Mutating a minibinder against acireductone dioxygenase

The target is acireductone dioxygenase from Acidiphilium cryptum, a metalloenzyme of methionine salvage.

Target sequence: MSTLRIFDDANPDAPLVATSDAARMAAELKSIGVRFERWESPVAIAADASPEEILEAYRPYLDRLMGETGAGSADVIKMTPDHPQAGTLREKFLNEHIHTEDEVRFFVRGSGHFVMHLDGKVYDAYCTEGDLISVPANTRHWFDAGSTPDFIALRIFTDTSGWVAHFTGDQISARFPVAA

Starting minibinder, 65 residues: NKLEKYLKEIIEHIRQFVTQYFGDKVTLKIEVEIFKDKFLIKVRVFDEEGNELVFVFVVYPKKKR

Computed backbone of the complex, before any changes:
């Protein structure tokens, strides 16, 4: 079940807010310009599905999201816990960054922490299958896939330049190890 | 031509993405399929031991004015 924890960026030990209520999560995230939704009935995907198979299975969702946002590009990020590079990729995703384009992320399978840092706060959005999160351009964030990364996510950007991350150089994610 | 230039820009963004997450010690094999309404780009990334990761990107060109 998806959850939201909000922290003062100086105090990782005690969240200001901790909730699993979808309406509360959506309201808190909306207050910082972040869209959050739980979509019903996502298409079931086999653990070994190829990225092409995933894109084809989710084509109606991609068409809808791109129509709603005006975005023109998408990609699939898939990570399984037994892949030899899973730990290395997790460490790379933990680097705080921004994208110069709005980012929409939809969780096809599995889970992860989409963590946002702004206005002196850290917003830990634990997302699960069927969750959509949309983040404005230039929002500092990182992704924590946990100790056993296992997820499939679609990313949607307005423009292909959105695929390029711009790292802040801040090591803040080491102070907020939100996943086990 | 304009299509080739646009595809080169797309591929450049993909190469930057790969370099950011995997460094420069990987081998890339990139396959582009062009459809009426989209470009489908399959990116195969091989580490030094031959382990493969696959990323698939899709671009839907906007109707230009």
């Amino acid at each position: 079940m998806s959850t939201l924890r909000i922290f003062d960026d100086a105090n990782p030990d005690a969240p200001l807010v901790a909730t699993s209520d979808a309406a509360r999560m959506a309201a808190e995230l909306k207050s910082i310009g972040v869209r959050f939704e739980r979509w019903e009935s996502p298409v079931a995907i086999a653990a070994d599905a190829s990225p092409e198979e995933i894109l084809e299975a989710y084509r109606p969702y991609l068409d809808r999201l791109m129509g709603e946002t005006g975005a023109g590009s998408a990609d699939v990020i898939k990570m399984t816990p037994d892949h030899p590079q899973a730990g290395t990729l997790r460490e790379k995703f933990l680097n705080e960054h921004i994208h110069t384009e709005d980012e929409v992320r939809f969780f096809v399978r599995g889970s992860g922490h989409f963590v946002m840092h702004l206005d002196g706060k850290v917003y830990d959005a634990y997302c699960t299958e069927g969750d959509l999160i949309s983040v404005p351009a230039n929002t500092r964030h990182w992704f924590d896939a946990g100790s056993t990364p296992d997820f499939i996510a679609l990313r949607i950007f307005t423009d292909t330049s959105g695929w390029v991350a711009h790292f802040t150089g801040d090591q803040i994610s080491a102070r907020f190890p939100v996943a086990a | 031509n304009k299509l080739e230039k646009y595809l080169k820009e797309i591929i450049e963004h993909i190469r930057q993405f790969v370099t950011q997450y995997f460094g420069d010690k990987v081998t890339l094999k990139i396959e582009v399929e062009i459809f009426k309404d989209k470009f489908l780009i399959k990116v195969r990334v091989f580490d030094e031991e031959g382990n493969e990761l696959v990323f698939v990107f899709v671009v839907y060109p906007k109707k230009k004015r």

The site centres on a target strand around A74 and V76, which pairs with the binder's third strand. On one side, the binder's helix lies against target F93, W163 and V164. On the other runs a target helix bearing the charged E52, E56, R59 and D63.

The structures and binding outcomes here are computed predictions, not measurements. Each variant is built on and compared with the template, the best design so far. Residues belong to the binder unless marked as the target's.

1. What Q16E+Y60K does to predicted binding, relative to the starting template, is essentially nothing. K60 trades the tyrosine's hydrogen bond and packing with target R59 for a salt bridge to target D63, perhaps an even exchange. E16 rests on target V164 as the glutamine does.

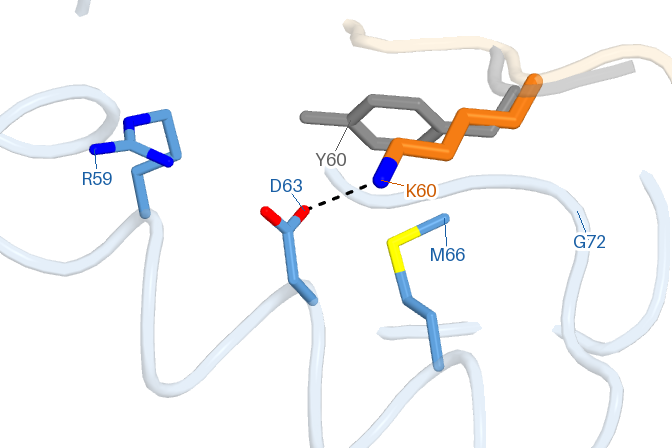
Y60K beside target R59, D63, M66 and G72, with the old side chain gray, the new one orange and target residues blue. Dashes in these pictures mark polar contacts in a single prediction; only those that persist from model to model count as bonds in the text.

2. Variant L40F+L53Q+F57W has a predicted affinity similar to the template's. In the third strand, W57 keeps its packing against target D75 and W163 and adds a hydrogen bond to the aspartate, while loop residue Q53 hydrogen-bonds to target H83. F40 finds no lasting partner, and lost backbone pairing with target V76 may offset the gains.

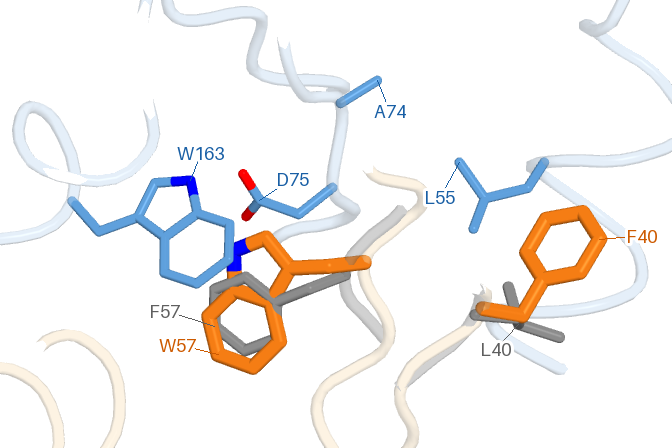
F57W and L40F with target L55, A74, D75 and W163.

3. After L53A+Y60Q, the computed affinity is slightly lower. Both loop positions lose side-chain contacts, A53 with target H83 and Q60 with target R59. Unlike lysine, neutral glutamine cannot form a salt bridge in return, though either mutation could be responsible.

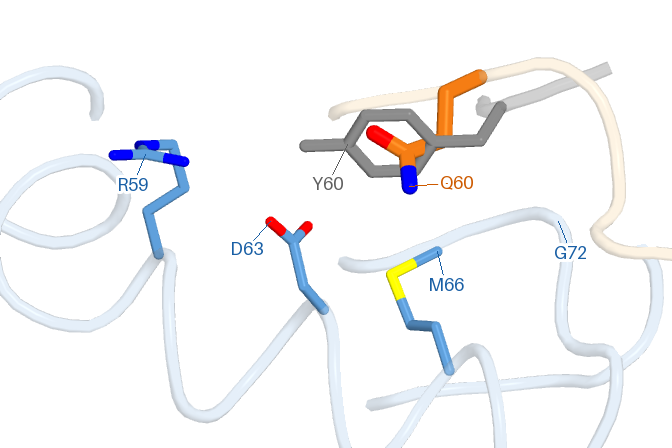
Y60Q with target R59, D63, M66 and G72.

4. H13Y+V59Y leaves modelled binding about unchanged. On the helix, Y13 still covers target T160, S161 and V164 but lacks the histidine's hydrogen bonds, suggesting that these are dispensable. Y59 keeps target T160 and lets go of target W163.

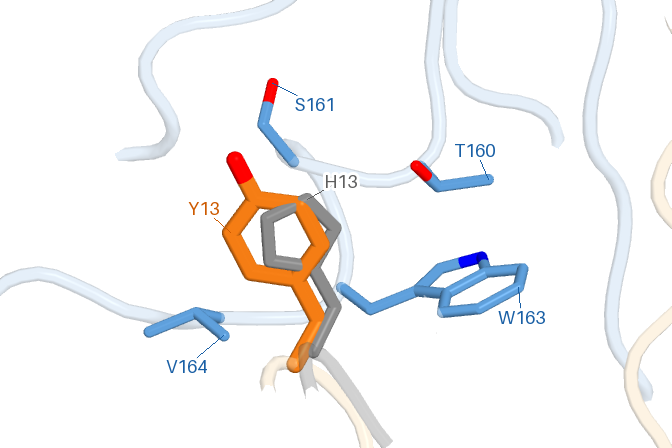
H13Y with target T160, S161, W163 and V164.

5. Predicted affinity following Q20F+K62T turns out much the same. On the helix, F20 exchanges a hydrogen bond to the backbone of target A165 for added packing against target H97. T62 loses the lysine's bond to target G70, so gains and losses may cancel.

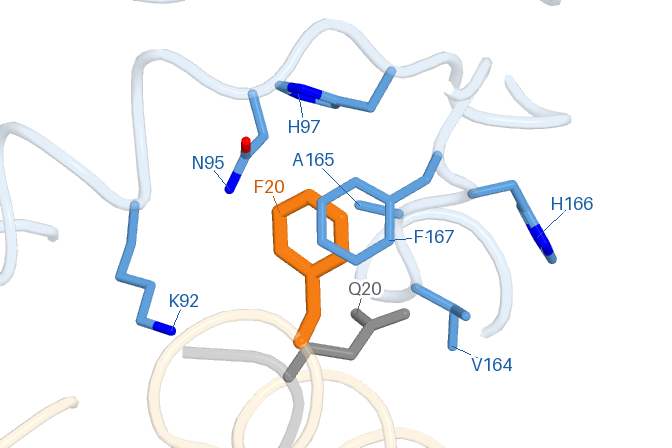
Q20F with target residues including H97, A165 and F167.

6. What I10A+V56A+Y60R does to predicted binding is improve it, and this variant becomes the template. A10 touches target T160 as well as W163, A56 keeps the valine's contacts with target P51, E52 and L55, and R60 leaves target R59 for a salt bridge with target D63. Smaller side chains may let the binder settle more closely. A similar bridge brings no net gain in variant 1, and none of these mutations is tested alone.

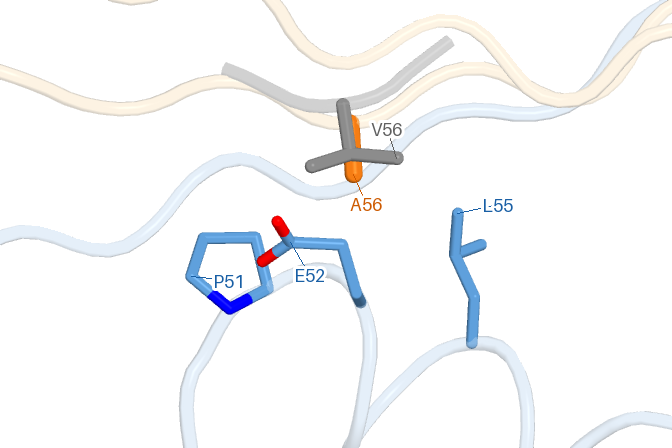
V56A with target P51, E52 and L55.

7. Variant A10T+V58L+R60K is similar to the template in expected affinity. In the third strand, the longer L58 reaches target L55 and L62, while T10 loses contact with target T160. K60 preserves the bridge to target D63, so either positive side chain seems to serve.

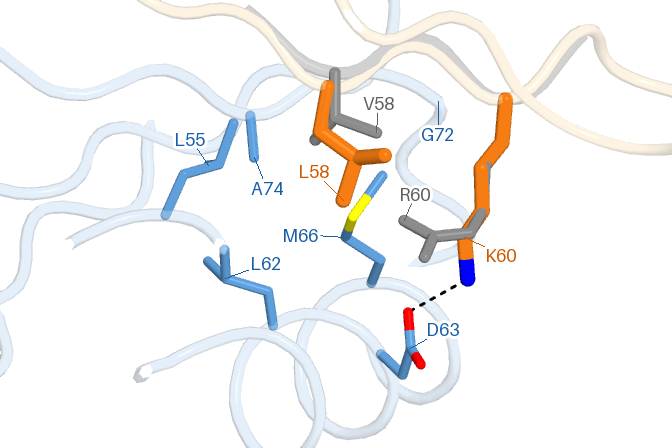
V58L and R60K with target L55, L62, D63, M66, G72 and A74.

8. After F55L+V58L, the predicted affinity is about the same. The binder's L55 gives up the phenylalanine's packing against target I77 and only grazes target P51. L58 keeps just its backbone bond to target A74. New packing elsewhere, including F17 against target W163, may compensate.

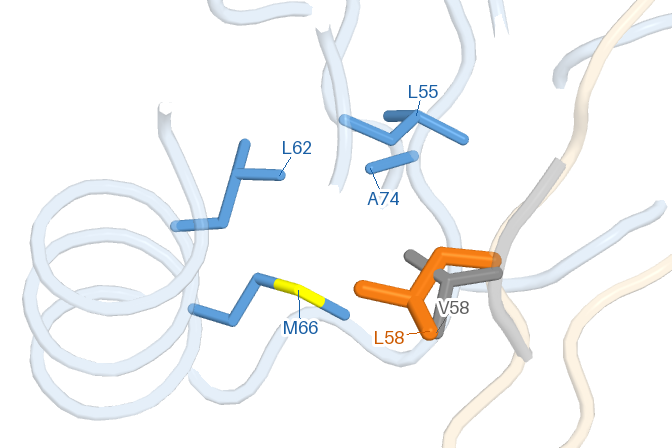
V58L with target L55, L62, M66 and A74.

9. L40D+V58L strengthens predicted binding, and both mutations enter the template. In the second strand, D40 replaces a leucine that has no stable partner and forms a salt bridge with target R59. L58 lies against that arginine and target L55. Since V58L brings no net gain in variants 7 and 8, the charge pair is a plausible contributor, but its effect is not isolated.

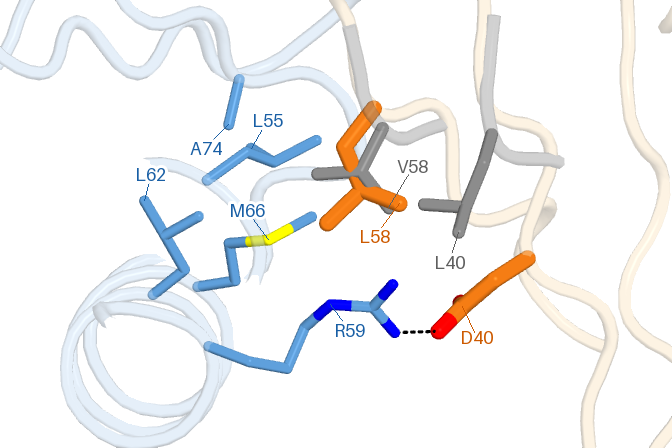
V58L and L40D with target L55, R59, L62, M66 and A74.

10. Computed affinity following V54F+F57M turns out lower. V54, just before the third strand, nestles among target I77, M79, H83 and L89 and pairs with the backbone of target K78. F54 loses that pairing, and M57 moves from target D75 and W163 to target E52 and V76 as the binder shifts. The ring at 54 may be too bulky, or the ring at 57 may be missed.

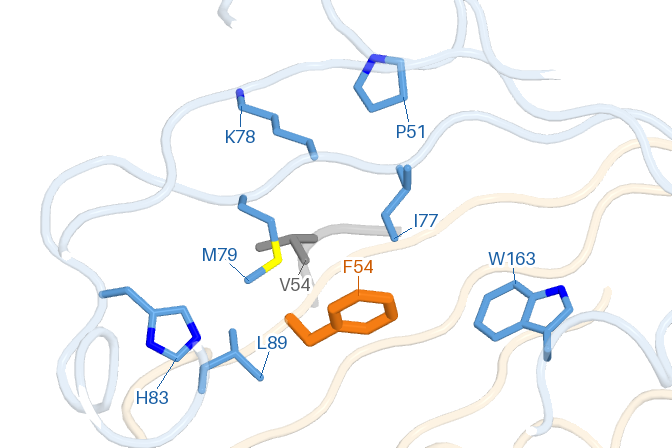
V54F with target residues including I77, K78, M79, H83, L89 and W163.

11. What V54E+F55P+F57V does to predicted binding is reduce it sharply. E54 gains a salt bridge to target K78 but loses the valine's hydrophobic contacts and backbone pairing. P55 loses target F93, while V57 still touches target D75 and W163. Likely costs are a charge at a greasy patch and a proline, which lacks a backbone NH and suits strands poorly.

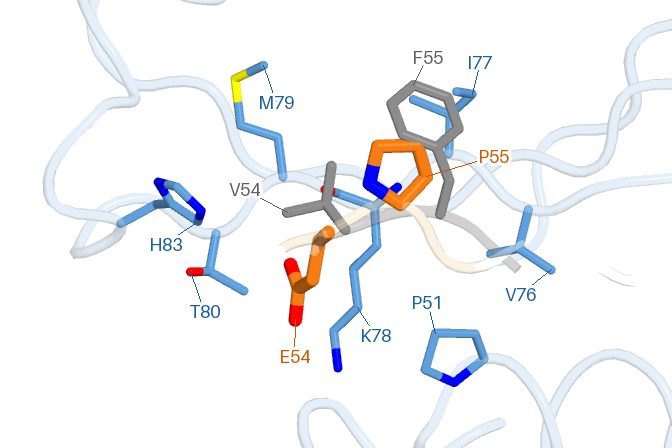
V54E and F55P with target residues including I77, K78, M79 and H83.

12. Variant I14Q+Y21F has a far lower predicted affinity than the template. On the helix, Q14 sets a polar amide against target W163 in place of a hydrophobic side chain. F21 loses the backbone hydrogen bond to target K92 and spreads onto target H97, A165 and F167. The binder is displaced and D40 parts from target R59, which either mutation could cause.

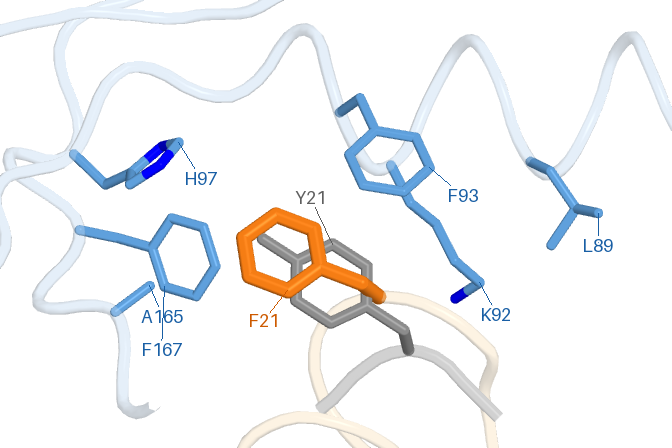
Y21F with target L89, K92, F93, H97, A165 and F167.

13. After V54T+R60K, the modelled affinity is essentially the same. T54 loses target I77 and M79 but keeps target H83, L89 and the pairing with target K78, while K60 holds the bridge to target D63. Threonine's valine-like shape may explain why it is tolerated.

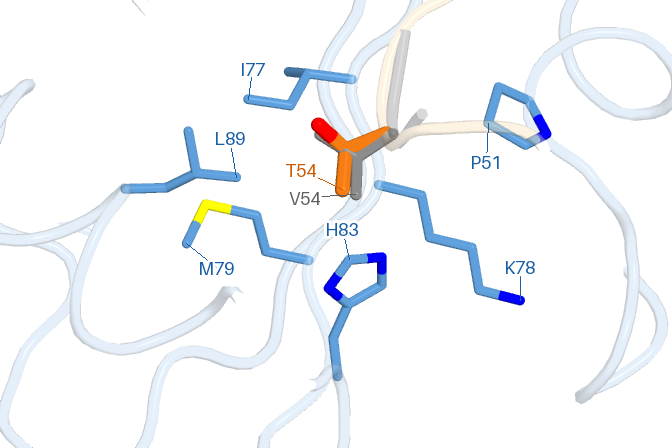
V54T with target P51, I77, K78, M79, H83 and L89.

14. K42Y+F55W weakens predicted binding. In the second strand, Y42 still touches the target helix but cannot make the lysine's salt bridges to target E52 and E56. W55 leaves target I77 and F93 for target L89. Lost charge pairing and added bulk may both contribute.

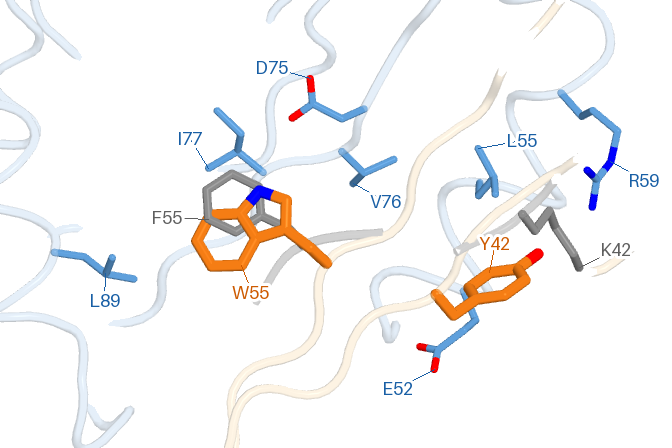
F55W and K42Y with target residues including E52, L55, I77 and L89.

15. Expected affinity following Q16F+Y21W turns out lower. F16 still meets target V164, and W21 still meets target K92 and F93, so their own contacts do not explain the drop. The larger rings may disturb the helix, where A10, H13 and F17 all lose packing.

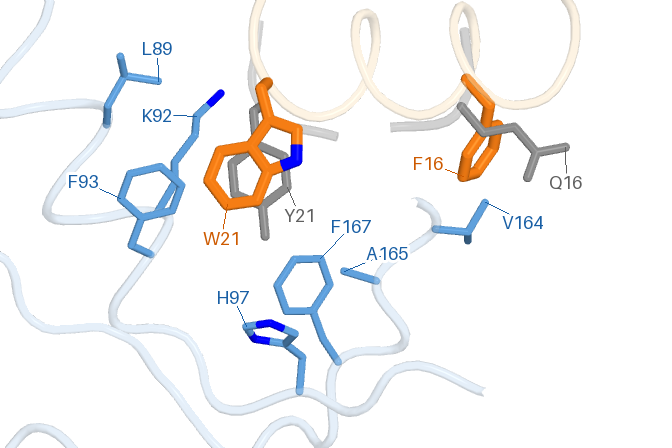
Y21W and Q16F with target residues including K92, F93 and V164.

16. What Q16E+R60K does to predicted binding is improve it slightly, and this variant becomes the template. E16 stays on target V164, and K60 keeps the arginine's partners, including target D63 and M66, so neither offers a direct explanation. The gain may arise nearby, where K62 forms a salt bridge with target D159 and K63 pairs with the backbone of target G70.

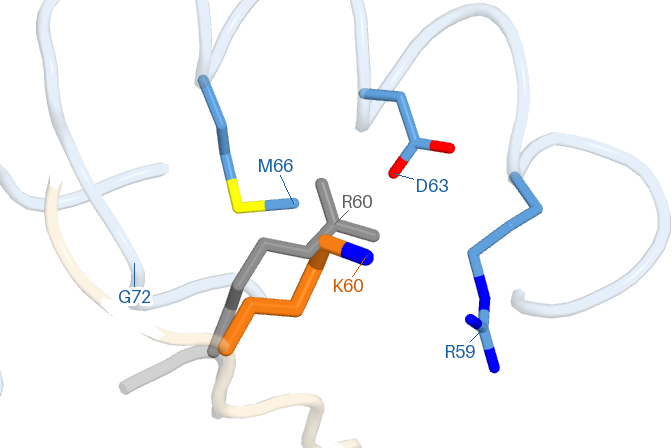
R60K with target R59, D63, M66 and G72.

The best design overall is variant 16, which carries I10A+Q16E+L40D+V56A+V58L+Y60K and is predicted to bind far better than the starting minibinder, with a confidently modelled interface.

Final sequence: NKLEKYLKEAIEHIREFVTQYFGDKVTLKIEVEIFKDKFDIKVRVFDEEGNELVFAFLVKPKKKR

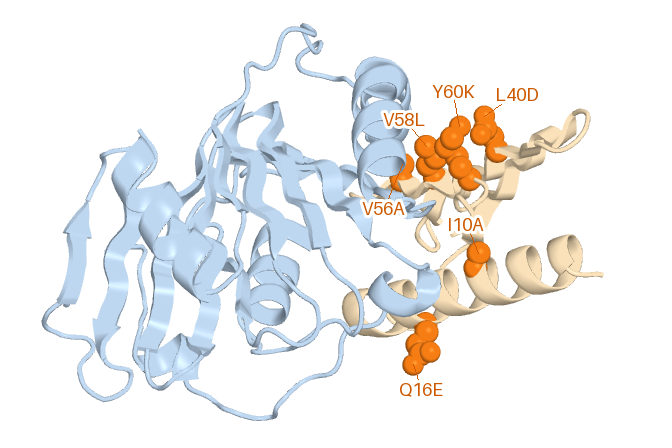
The final complex, with the target pale blue, the binder pale orange and side chains that differ from the start as orange spheres.

The predictions favor a binder whose backbone, at positions 54 to 60, pairs with target K78, V76, A74 and G72. Along that stretch they favor a compact branched residue at 54, alanine at 56, an aromatic ring at 57 and leucine at 58. On the helix, the favored set is a small residue at 10, hydrophobic I14 and F17 against target W163, and tyrosine at 21 against target K92 and F93. Facing the charged target helix, they favor complementary charges: aspartate at 40 for target R59, lysine at 42 for target E52 and E56, and lysine or arginine at 60 for target D63.

Because every variant combines mutations, each preference is an inference. With that caution, the predictions favor avoiding bulk or charge at 54, proline or tryptophan at 55, a polar residue at 14, other rings at 21, and loss of the positive charge at 42.